# Tuning a minibinder against molybdenum cofactor guanylyltransferase

The starting design is a 63-residue helical minibinder that lays its second helix across loops of molybdenum cofactor guanylyltransferase from Enterobacterales. All structures and outcomes here are predicted by computation; none has been measured.

Target: MISGIILAGGAGERMNGKDKGLVQWHGKALIDHVIVYLAPQVSHLAINANRNITLYQERGLPVIQDKVQSLLGPLAGIEVGLEAIKTEWLAVAPCDSPLFPNDYVQRLYEFTQHNTLALSWVRQNGQDHPLFCLIHRELRNDLHDFLHLQGRRKVLDFFESHGSAMEFSEELPLFANFNDEESLK

Starting design: SEMEELRRRLDRLKRRVDELAKQGKDVGEALKYEYALKEYIKQGDVAKAKKAAEKLEELANAL

Predicted starting complex, target first:
């Protein structure tokens, strides 16, 4: 069994205060597109958010806030996810990337098992998409130390020390962040 | 031009996908090809854009 978390607490707050996960695309919020296609891939699903908590709760999923009010980036959301799960594995997706394969979690899981890894993330056409990742709960203390004792926040710095990218061979351009109006048109 | 025709085709297909979504249809696979078509047009890749448009239309017709 694998738990999932959707990261909705990050860069939108720092840039302009608008939650990108709540921006509409084809009649649904971006996060709702992500929920529809991630929920079937996991046993439990939660949302990481630090603002608009009630709005995210209306989707009927648990909402988990970061441990500290200073915004430490997406690894802080992953940390609280690892602290909350009852399963061994946490699958992660960003709230503003609505296009991804319906089996990416299982494929990352199989990759971790074949290669004896505690962490894997998506790479496509040489581009890393690290917020599409799978991480074992055993890394919780290492992540805590990275964030809070070492004061480091770069996702790939942590990931490259503890795991490996899996190349996804899909021809279509997937995993893209919808972070501007051109993406939404 | 072929590229201008593809841009018009994308506009029509976007409206069609939006209508299907409003009807409650599962447009997730179609949206992948809509995004791909947009990106291939932006790149000027006519061959990939034509293939993506054909697949998007097939998916929409099947819904």
């Amino acid at each position: 069994m694998i738990s999932g978390i959707i990261l909705a607490g990050g860069a939108g707050e720092r840039m302009n205060g608008k939650d990108k996960g709540l921006v509409q695309w084809h009649g649904k919020a971006l996060i709702d597109h992500v929920i529809v296609y991630l929920a079937p891939q996991v046993s439990h699903l939660a949302i990481n958010a630090n603002r608009n908590i009630t709005l995210y709760q209306e989707r009927g999923l648990p909402v988990i806030q970061d441990k500290v009010q200073s915004l430490l980036g997406p690894l802080a959301g992953i940390e609280v996810g690892l602290e909350a799960i009852k399963t061994e594995w946490l699958a992660v997706a960003p709230c503003d990337s609505p296009l991804f394969p319906n089996d990416y979690v299982q494929r990352l899981y199989e990759f971790t098992q074949h290669n004896t890894l505690a962490l894997s993330w998506v790479r496509q056409n040489g581009q890393d998409h690290p917020l599409f990742c799978l991480i074992h709960r055993e890394l919780r203390n290492d992540l805590h130390d990275f964030l809070h004792l070492q004061g480091r926040r770069k996702v790939l710095d942590f990931f490259e020390s503890h795991g490996s990218a899996m190349e996804f061979s899909e021809e279509l351009p997937l995993f893209a962040n919808f972070n501007d109006e051109e993406s939404l048109k | 031009s072929e590229m201008e025709e593809l841009r018009r085709r994308l506009d029509r297909l976007k409206r069609r996908v939006d209508e299907l979504a409003k009807q409650g249809k599962d447009v997730g696979e179609a949206l992948k090809y809509e995004y791909a078509l947009k990106e291939y047009i932006k790149q000027g890749d006519v061959a990939k854009a034509k293939k993506a448009a054909e697949k998007l239309e097939e998916l929409a017709n099947a819904l």

At the center, the binder's Tyr35 rests on the target's Leu99, Pro173, Ala176 and Phe178. The binder's Leu31 and Glu34 meet the target's His26, while its Lys14 and Lys38 reach toward the target's C-terminus. Each variant mutates the current lead, initially this design.

## K14R/G28R/K38Y

Problem: The binder's Lys14 hydrogen-bonds to the target's Lys185 backbone, Lys38 to the backbones of target Glu182 and Lys185, and Gly28's backbone to target Tyr37. What do larger side chains do here?

Solution: The variant scores above the start and becomes the current lead. Arg14 bonds to the target's Glu182 backbone, Arg28 adds packing on target Val36 and Tyr37, and Tyr38 lies against target Glu182 and Ser183 while bonding to Asp180. The binder's Lys42 also gains a salt bridge to that aspartate. Broader coverage probably helps, though no mutation can be credited alone.

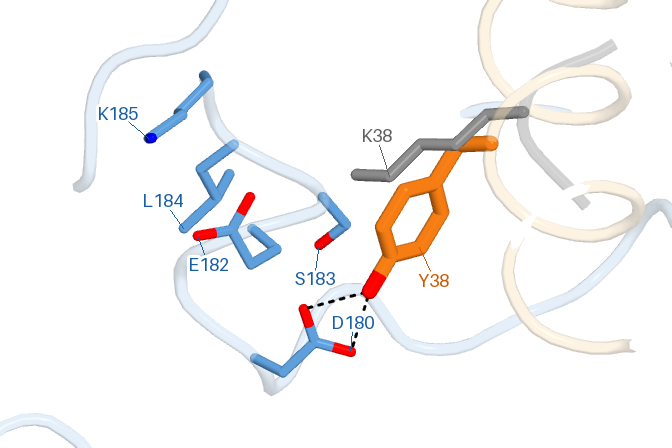
K38Y beside target Asp180, Glu182 and Ser183, with the old side chain gray, the new one orange and target residues blue. The close-ups each come from a single predicted structure, whose polar contacts are dashed; the text goes by what most predictions agree on, which may be fewer bonds.

## R28K/L31F

Problem: The binder's Arg28 touches target Val36 and Tyr37, and Leu31 touches target Trp25 and His26. How do lysine and phenylalanine compare?

Solution: They score below the current lead. Phe31 additionally reaches the target's His33, but Lys28 loses target Val36. Either that loss or an awkward fit for the ring could be responsible.

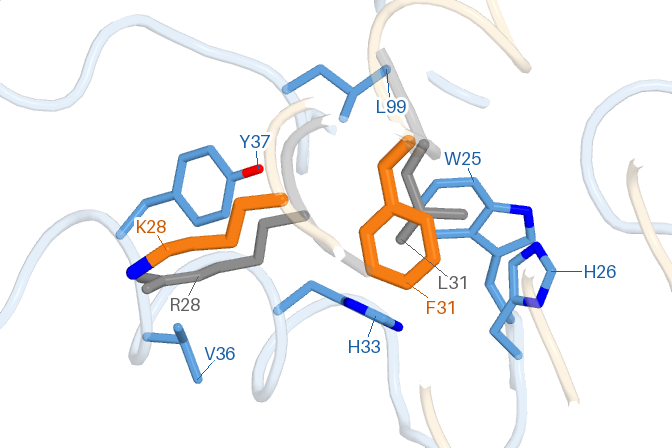
R28K/L31F with target Trp25, His26, His33, Val36 and Tyr37.

## L31Q/E34L

Problem: The binder's Leu31 and Glu34 both lie against target His26, with Glu34 hydrogen-bonding to it. What if the polar and nonpolar roles are exchanged?

Solution: The variant scores far below the current lead. Gln31 keeps only target Trp25, Leu34 merely grazes His26, and the binder's Val17 and Asp18 lose the histidine too. The whole grip around it appears to loosen.

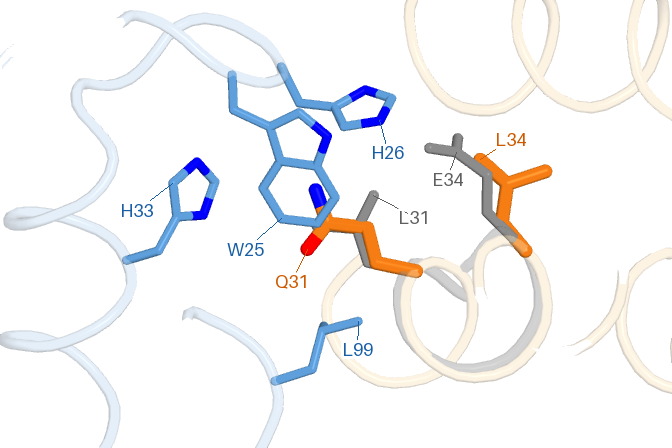
L31Q/E34L with target Trp25 and His26.

## D18Q/E39F/Y40F

Problem: The binder's Asp18 hydrogen-bonds to target His26, while Glu39 and Tyr40 rest on target Pro173. How do an amide and two phenylalanines fare?

Solution: This combination scores below the current lead. Both rings touch the proline without finding new partners, and Gln18 contacts His26 without bonding to it. The missing bond may be the cost.

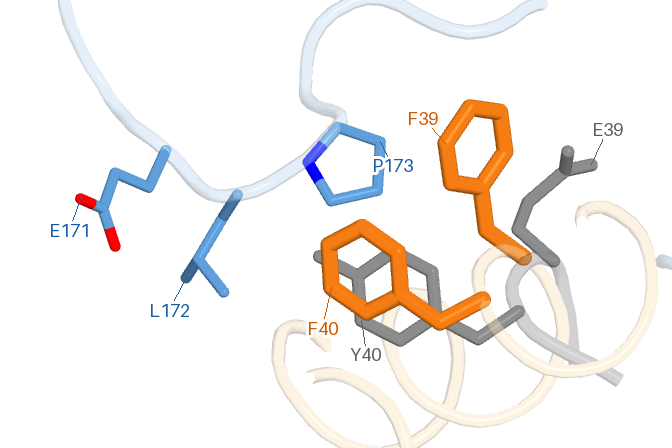
E39F/Y40F with target Glu171, Leu172 and Pro173.

## Y40V/K42N

Problem: The binder's Tyr40 covers target Pro173, and Lys42 pairs with target Asp180. Can shorter side chains serve?

Solution: The result falls far below the current lead. Neither new residue keeps a stable contact, and hydrogen bonds from binder Asp18 and Tyr38 disappear. Reach probably matters here, as may the lysine's charge.

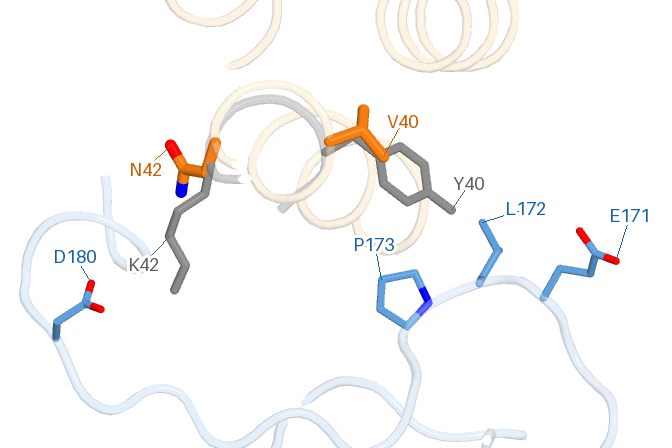
Y40V/K42N with target Pro173 and Asp180.

## R28Y/Y35E

Problem: The binder's Arg28 lies on target Val36 and Tyr37, and Tyr35 fills the central patch. What follows from adding one ring and removing another?

Solution: The variant scores far below the current lead. Tyr28 gains target Leu99 and a bond to the Phe100 backbone, but Glu35 loses target Pro173 and Ala176. Placing a charge in this nonpolar patch is the likelier culprit.

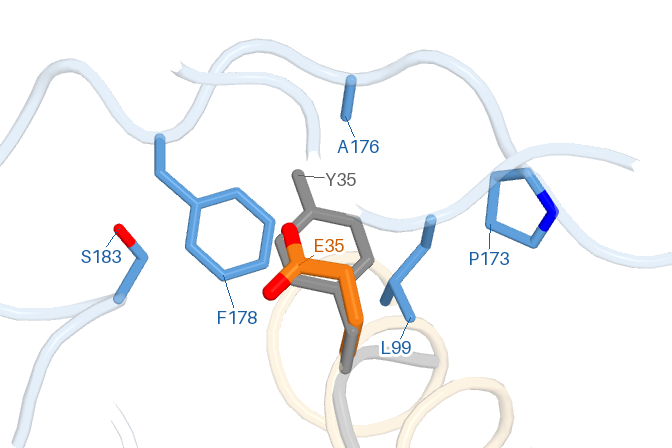
Y35E with target Leu99, Pro173, Ala176 and Phe178.

## D18S/K32F

Problem: The binder's Asp18 bonds to target His26, and Lys32 leans on target Tyr37 and Leu174. What happens when both charges go?

Solution: Scoring above the current lead, this variant replaces it. Ser18 keeps the histidine bond, and Phe32 settles against target Leu99, Phe100 and Leu174. The binder's Arg28 shifts to bond with the target's Pro98 and Phe100 backbones, and Tyr35 bonds to the backbone of target Asn177. The ring plausibly suits these hydrophobic neighbors, although serine may contribute.

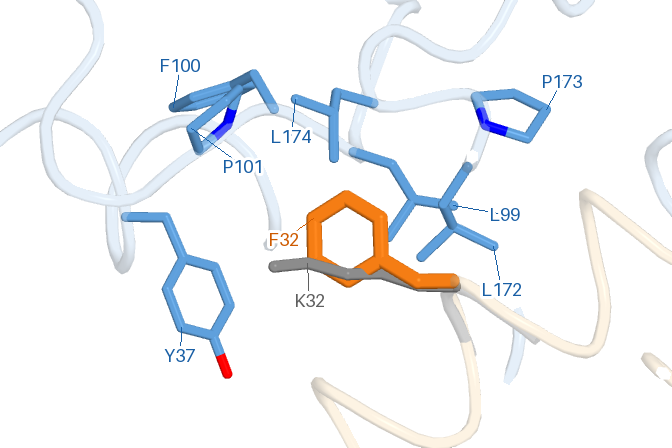
K32F with target Leu99, Phe100 and Leu174.

## R14K/Y38W

Problem: The binder's Arg14 bonds to the target's Glu182 backbone, and Tyr38 to target Asp180. How do lysine and tryptophan compare?

Solution: They score about level with the current lead, which stays. Both bonds vanish, but Lys14 still touches target Lys185, and Trp38 covers target Glu182 and Ser183. Packing may matter more here than those bonds.

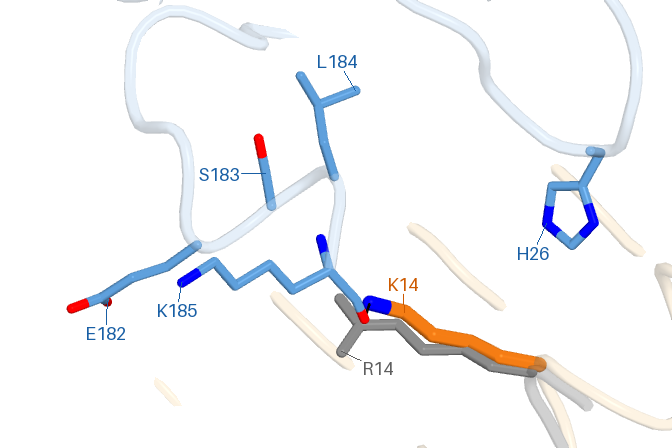
R14K with target Glu182 and Lys185.

## R14N/Y40E

Problem: The binder's Arg14 contacts target Glu182 and Lys185, while Tyr40 now only brushes target Glu171, Leu172 and Pro173. What do asparagine and glutamate offer?

Solution: The variant scores below the current lead. Asn14 hardly reaches the target and Glu40 holds no lasting contact. A new salt bridge from binder Asp11 to target Lys185 apparently cannot compensate.

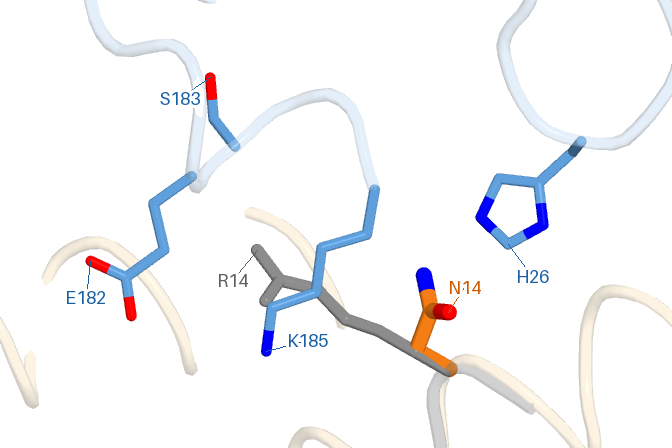
R14N with target His26, Glu182 and Lys185.

## F32Y/E34H

Problem: The binder's Phe32 sits on target Leu99, Phe100 and Leu174, and Glu34 bonds to target His26. How are two polar rings received?

Solution: They score far below the current lead. Tyr32 trades packing on Phe100 for a bond to its backbone, and His34 still bonds to His26. Binder Arg14 and Tyr35 lose their backbone bonds to the target, but these shifts do not clearly explain so large a drop.

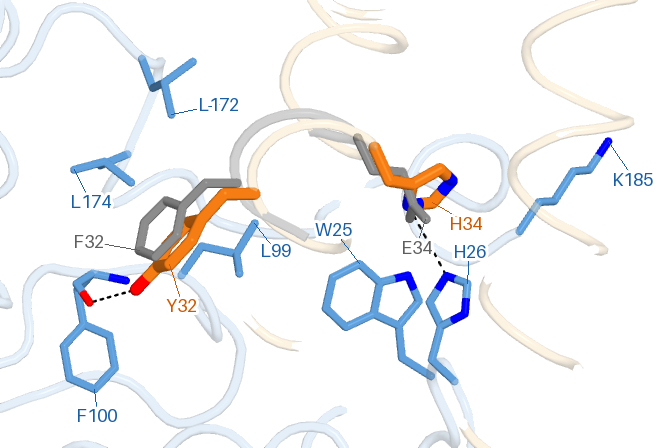
F32Y/E34H with target His26, Leu99, Phe100 and Leu174.

## Y38F/A60V

Problem: The binder's Tyr38 bonds to target Asp180 and covers Glu182 and Ser183; Ala60, in the third helix, has no regular target partner. What does greater hydrophobicity bring?

Solution: The variant scores above the current lead and takes its place. Phe38 keeps the packing without the bond, and Val60 stays off the target. The contacts do not explain the gain, which could come from either mutation.

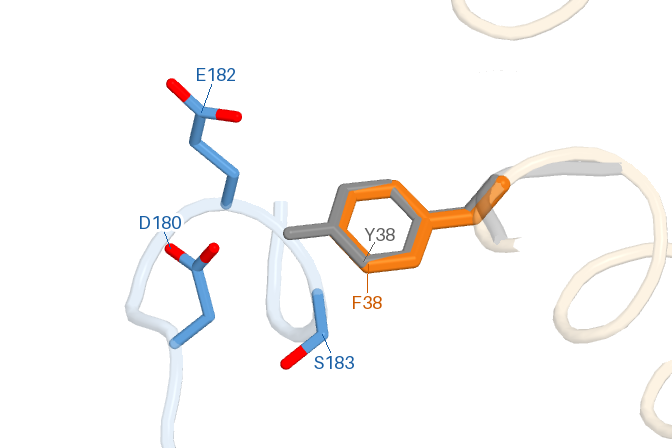
Y38F with target Asp180, Glu182 and Ser183.

## A21S/E34R/Y40L

Problem: The binder's Ala21 grazes target His26, Glu34 bonds to it, and Tyr40 rests on target Pro173. What comes of changing all three, including a charge reversal?

Solution: This one lands far below the current lead. Ser21 bonds to His26, but Arg34 turns toward the target's Ser183 and Lys185 backbones, and binder Val17 and Ser18 lose the histidine. Leu40 only skims target Leu172. Disruption around His26 probably contributes.

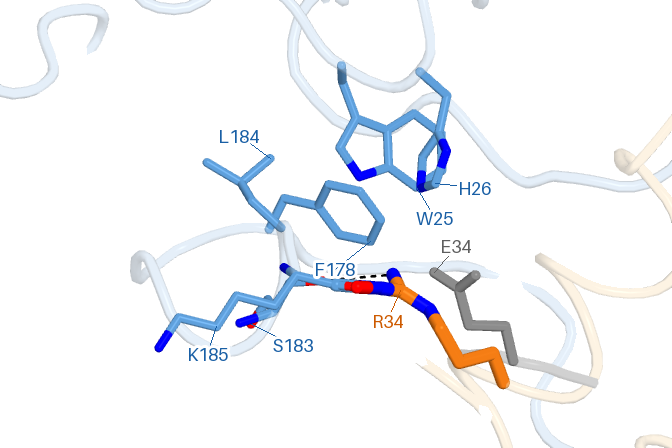
E34R with target His26, Ser183 and Lys185.

## R14E/F32I/E34S

Problem: The binder's Arg14 holds the target's C-terminus, Phe32 its Leu99, Phe100 and Leu174, and Glu34 its His26. Do smaller residues suit these sites?

Solution: The variant scores far below the current lead. Glu14 makes only glancing contact, Ile32 touches target Leu172 and Leu174 but leaves Leu99 and Phe100, and Ser34 loses the target. Three sites lose contacts together, so the blame cannot be divided.

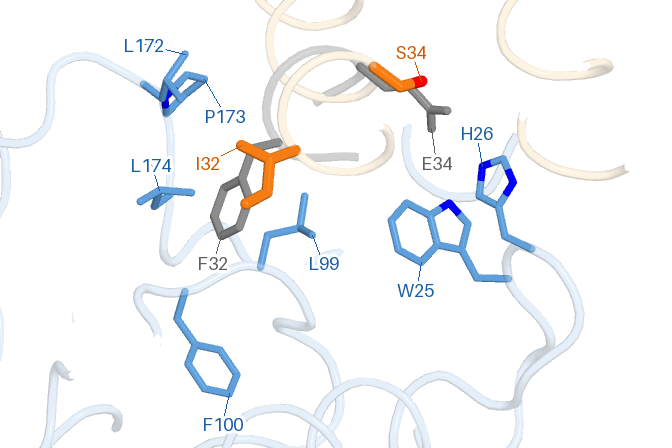
F32I/E34S with target His26, Leu99, Phe100, Leu172 and Leu174.

## E34L/F38L

Problem: The binder's Glu34 bonds to target His26, and Phe38 spans target Glu182 and Ser183. Can leucine do either job?

Solution: The pair scores below the current lead. Leu34 cannot bond to His26 through its side chain, and Leu38 keeps only Glu182. Both losses plausibly count. E34L also appeared in the larger drop with L31Q, which hints that Leu31 matters, though the backgrounds differ.

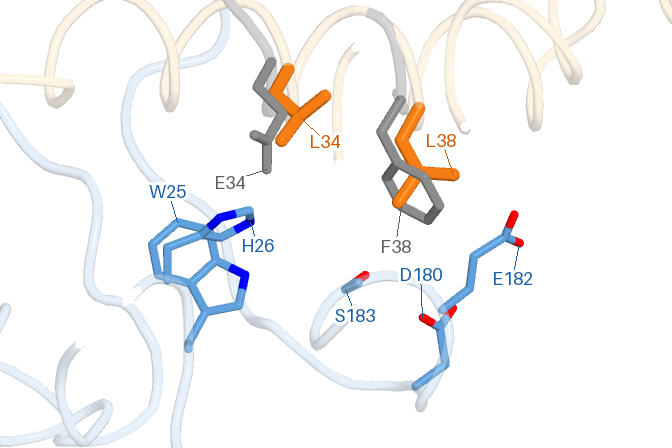
E34L/F38L with target His26, Glu182 and Ser183.

## S1G/F32M/F38Y

Problem: The binder's Ser1 sits free of the target, Phe32 touches target Leu99, Phe100 and Leu174, and Phe38 touches target Glu182 and Ser183. How do glycine, methionine and a restored tyrosine fare?

Solution: The score is essentially unchanged, and the current lead stays. Gly1 remains free, Met32 keeps only Leu174, and Tyr38 regains its bond to target Asp180. Methionine seems tolerable, unless the other mutations mask a cost.

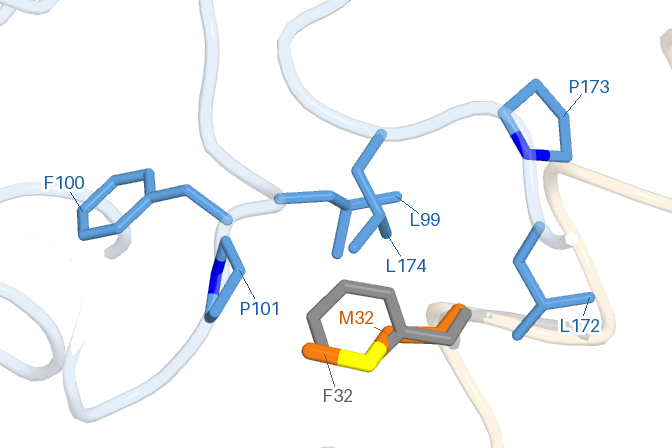
F32M with target Leu99, Phe100 and Leu174.

## F32K/F38K

Problem: The binder's Phe32 lies in the target's Leu99 patch and Phe38 on its Glu182 and Ser183. What if the original lysines return?

Solution: The variant scores below the current lead. Lys32 leaves Leu99 and Phe100 for target Tyr37, binder Arg28 loses its bond to target Pro98, and Lys38 exchanges Ser183 packing for backbone bonds. These surfaces appear to prefer rings to flexible charges.

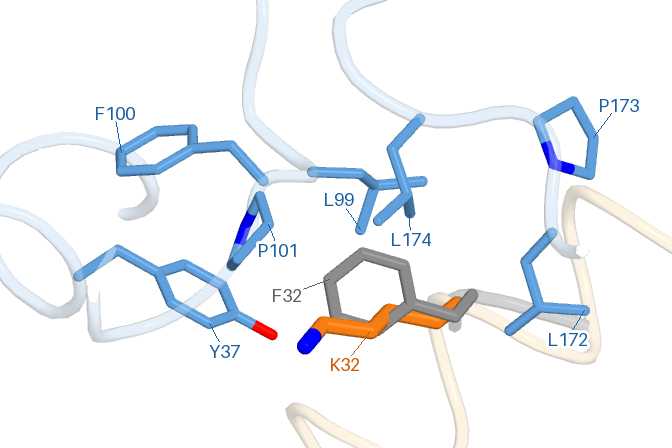
F32K with target Tyr37, Leu99, Phe100 and Leu174.

## The final design

The best design is the Y38F/A60V variant, which carries K14R/D18S/G28R/K32F/K38F/A60V relative to the start. It scores far above the start, with a confidently predicted interface.

Final design: SEMEELRRRLDRLRRRVSELAKQGKDVREALFYEYALFEYIKQGDVAKAKKAAEKLEELVNAL

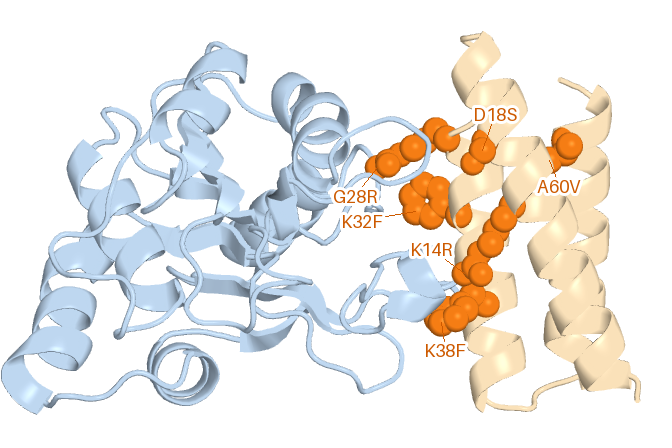
The final complex, with the target pale blue, the binder pale orange and side chains that differ from the start as orange spheres.

## What this target wants

The predictions favor an aromatic center, with binder Tyr35 on the target's Leu99, Pro173, Ala176 and Phe178. Beside it they favor phenylalanine at binder position 32, or possibly methionine. Binder position 38 suits a ring over target Glu182 and Ser183, with phenylalanine, tyrosine and tryptophan all appearing in competitive variants.

Around the target's His26, they favor binder Val17 and Leu31 for packing, with Ser18 and Glu34 for hydrogen bonds. Every variant replacing Glu34 scores lower, though each carries other mutations.

At the edges, they favor long basic side chains on the binder: arginine or lysine at 14 near the target's C-terminus, Arg28 against the target's Pro98 and Phe100 backbones, and Lys42 opposite target Asp180. Binder Tyr40 is best kept over target Pro173.

The predictions argue against a charge at binder position 35, shorter side chains at 14, 40 or 42, and anything that loosens the hold on the target's His26. Since the mutations always come in groups, these single-position preferences remain inferences.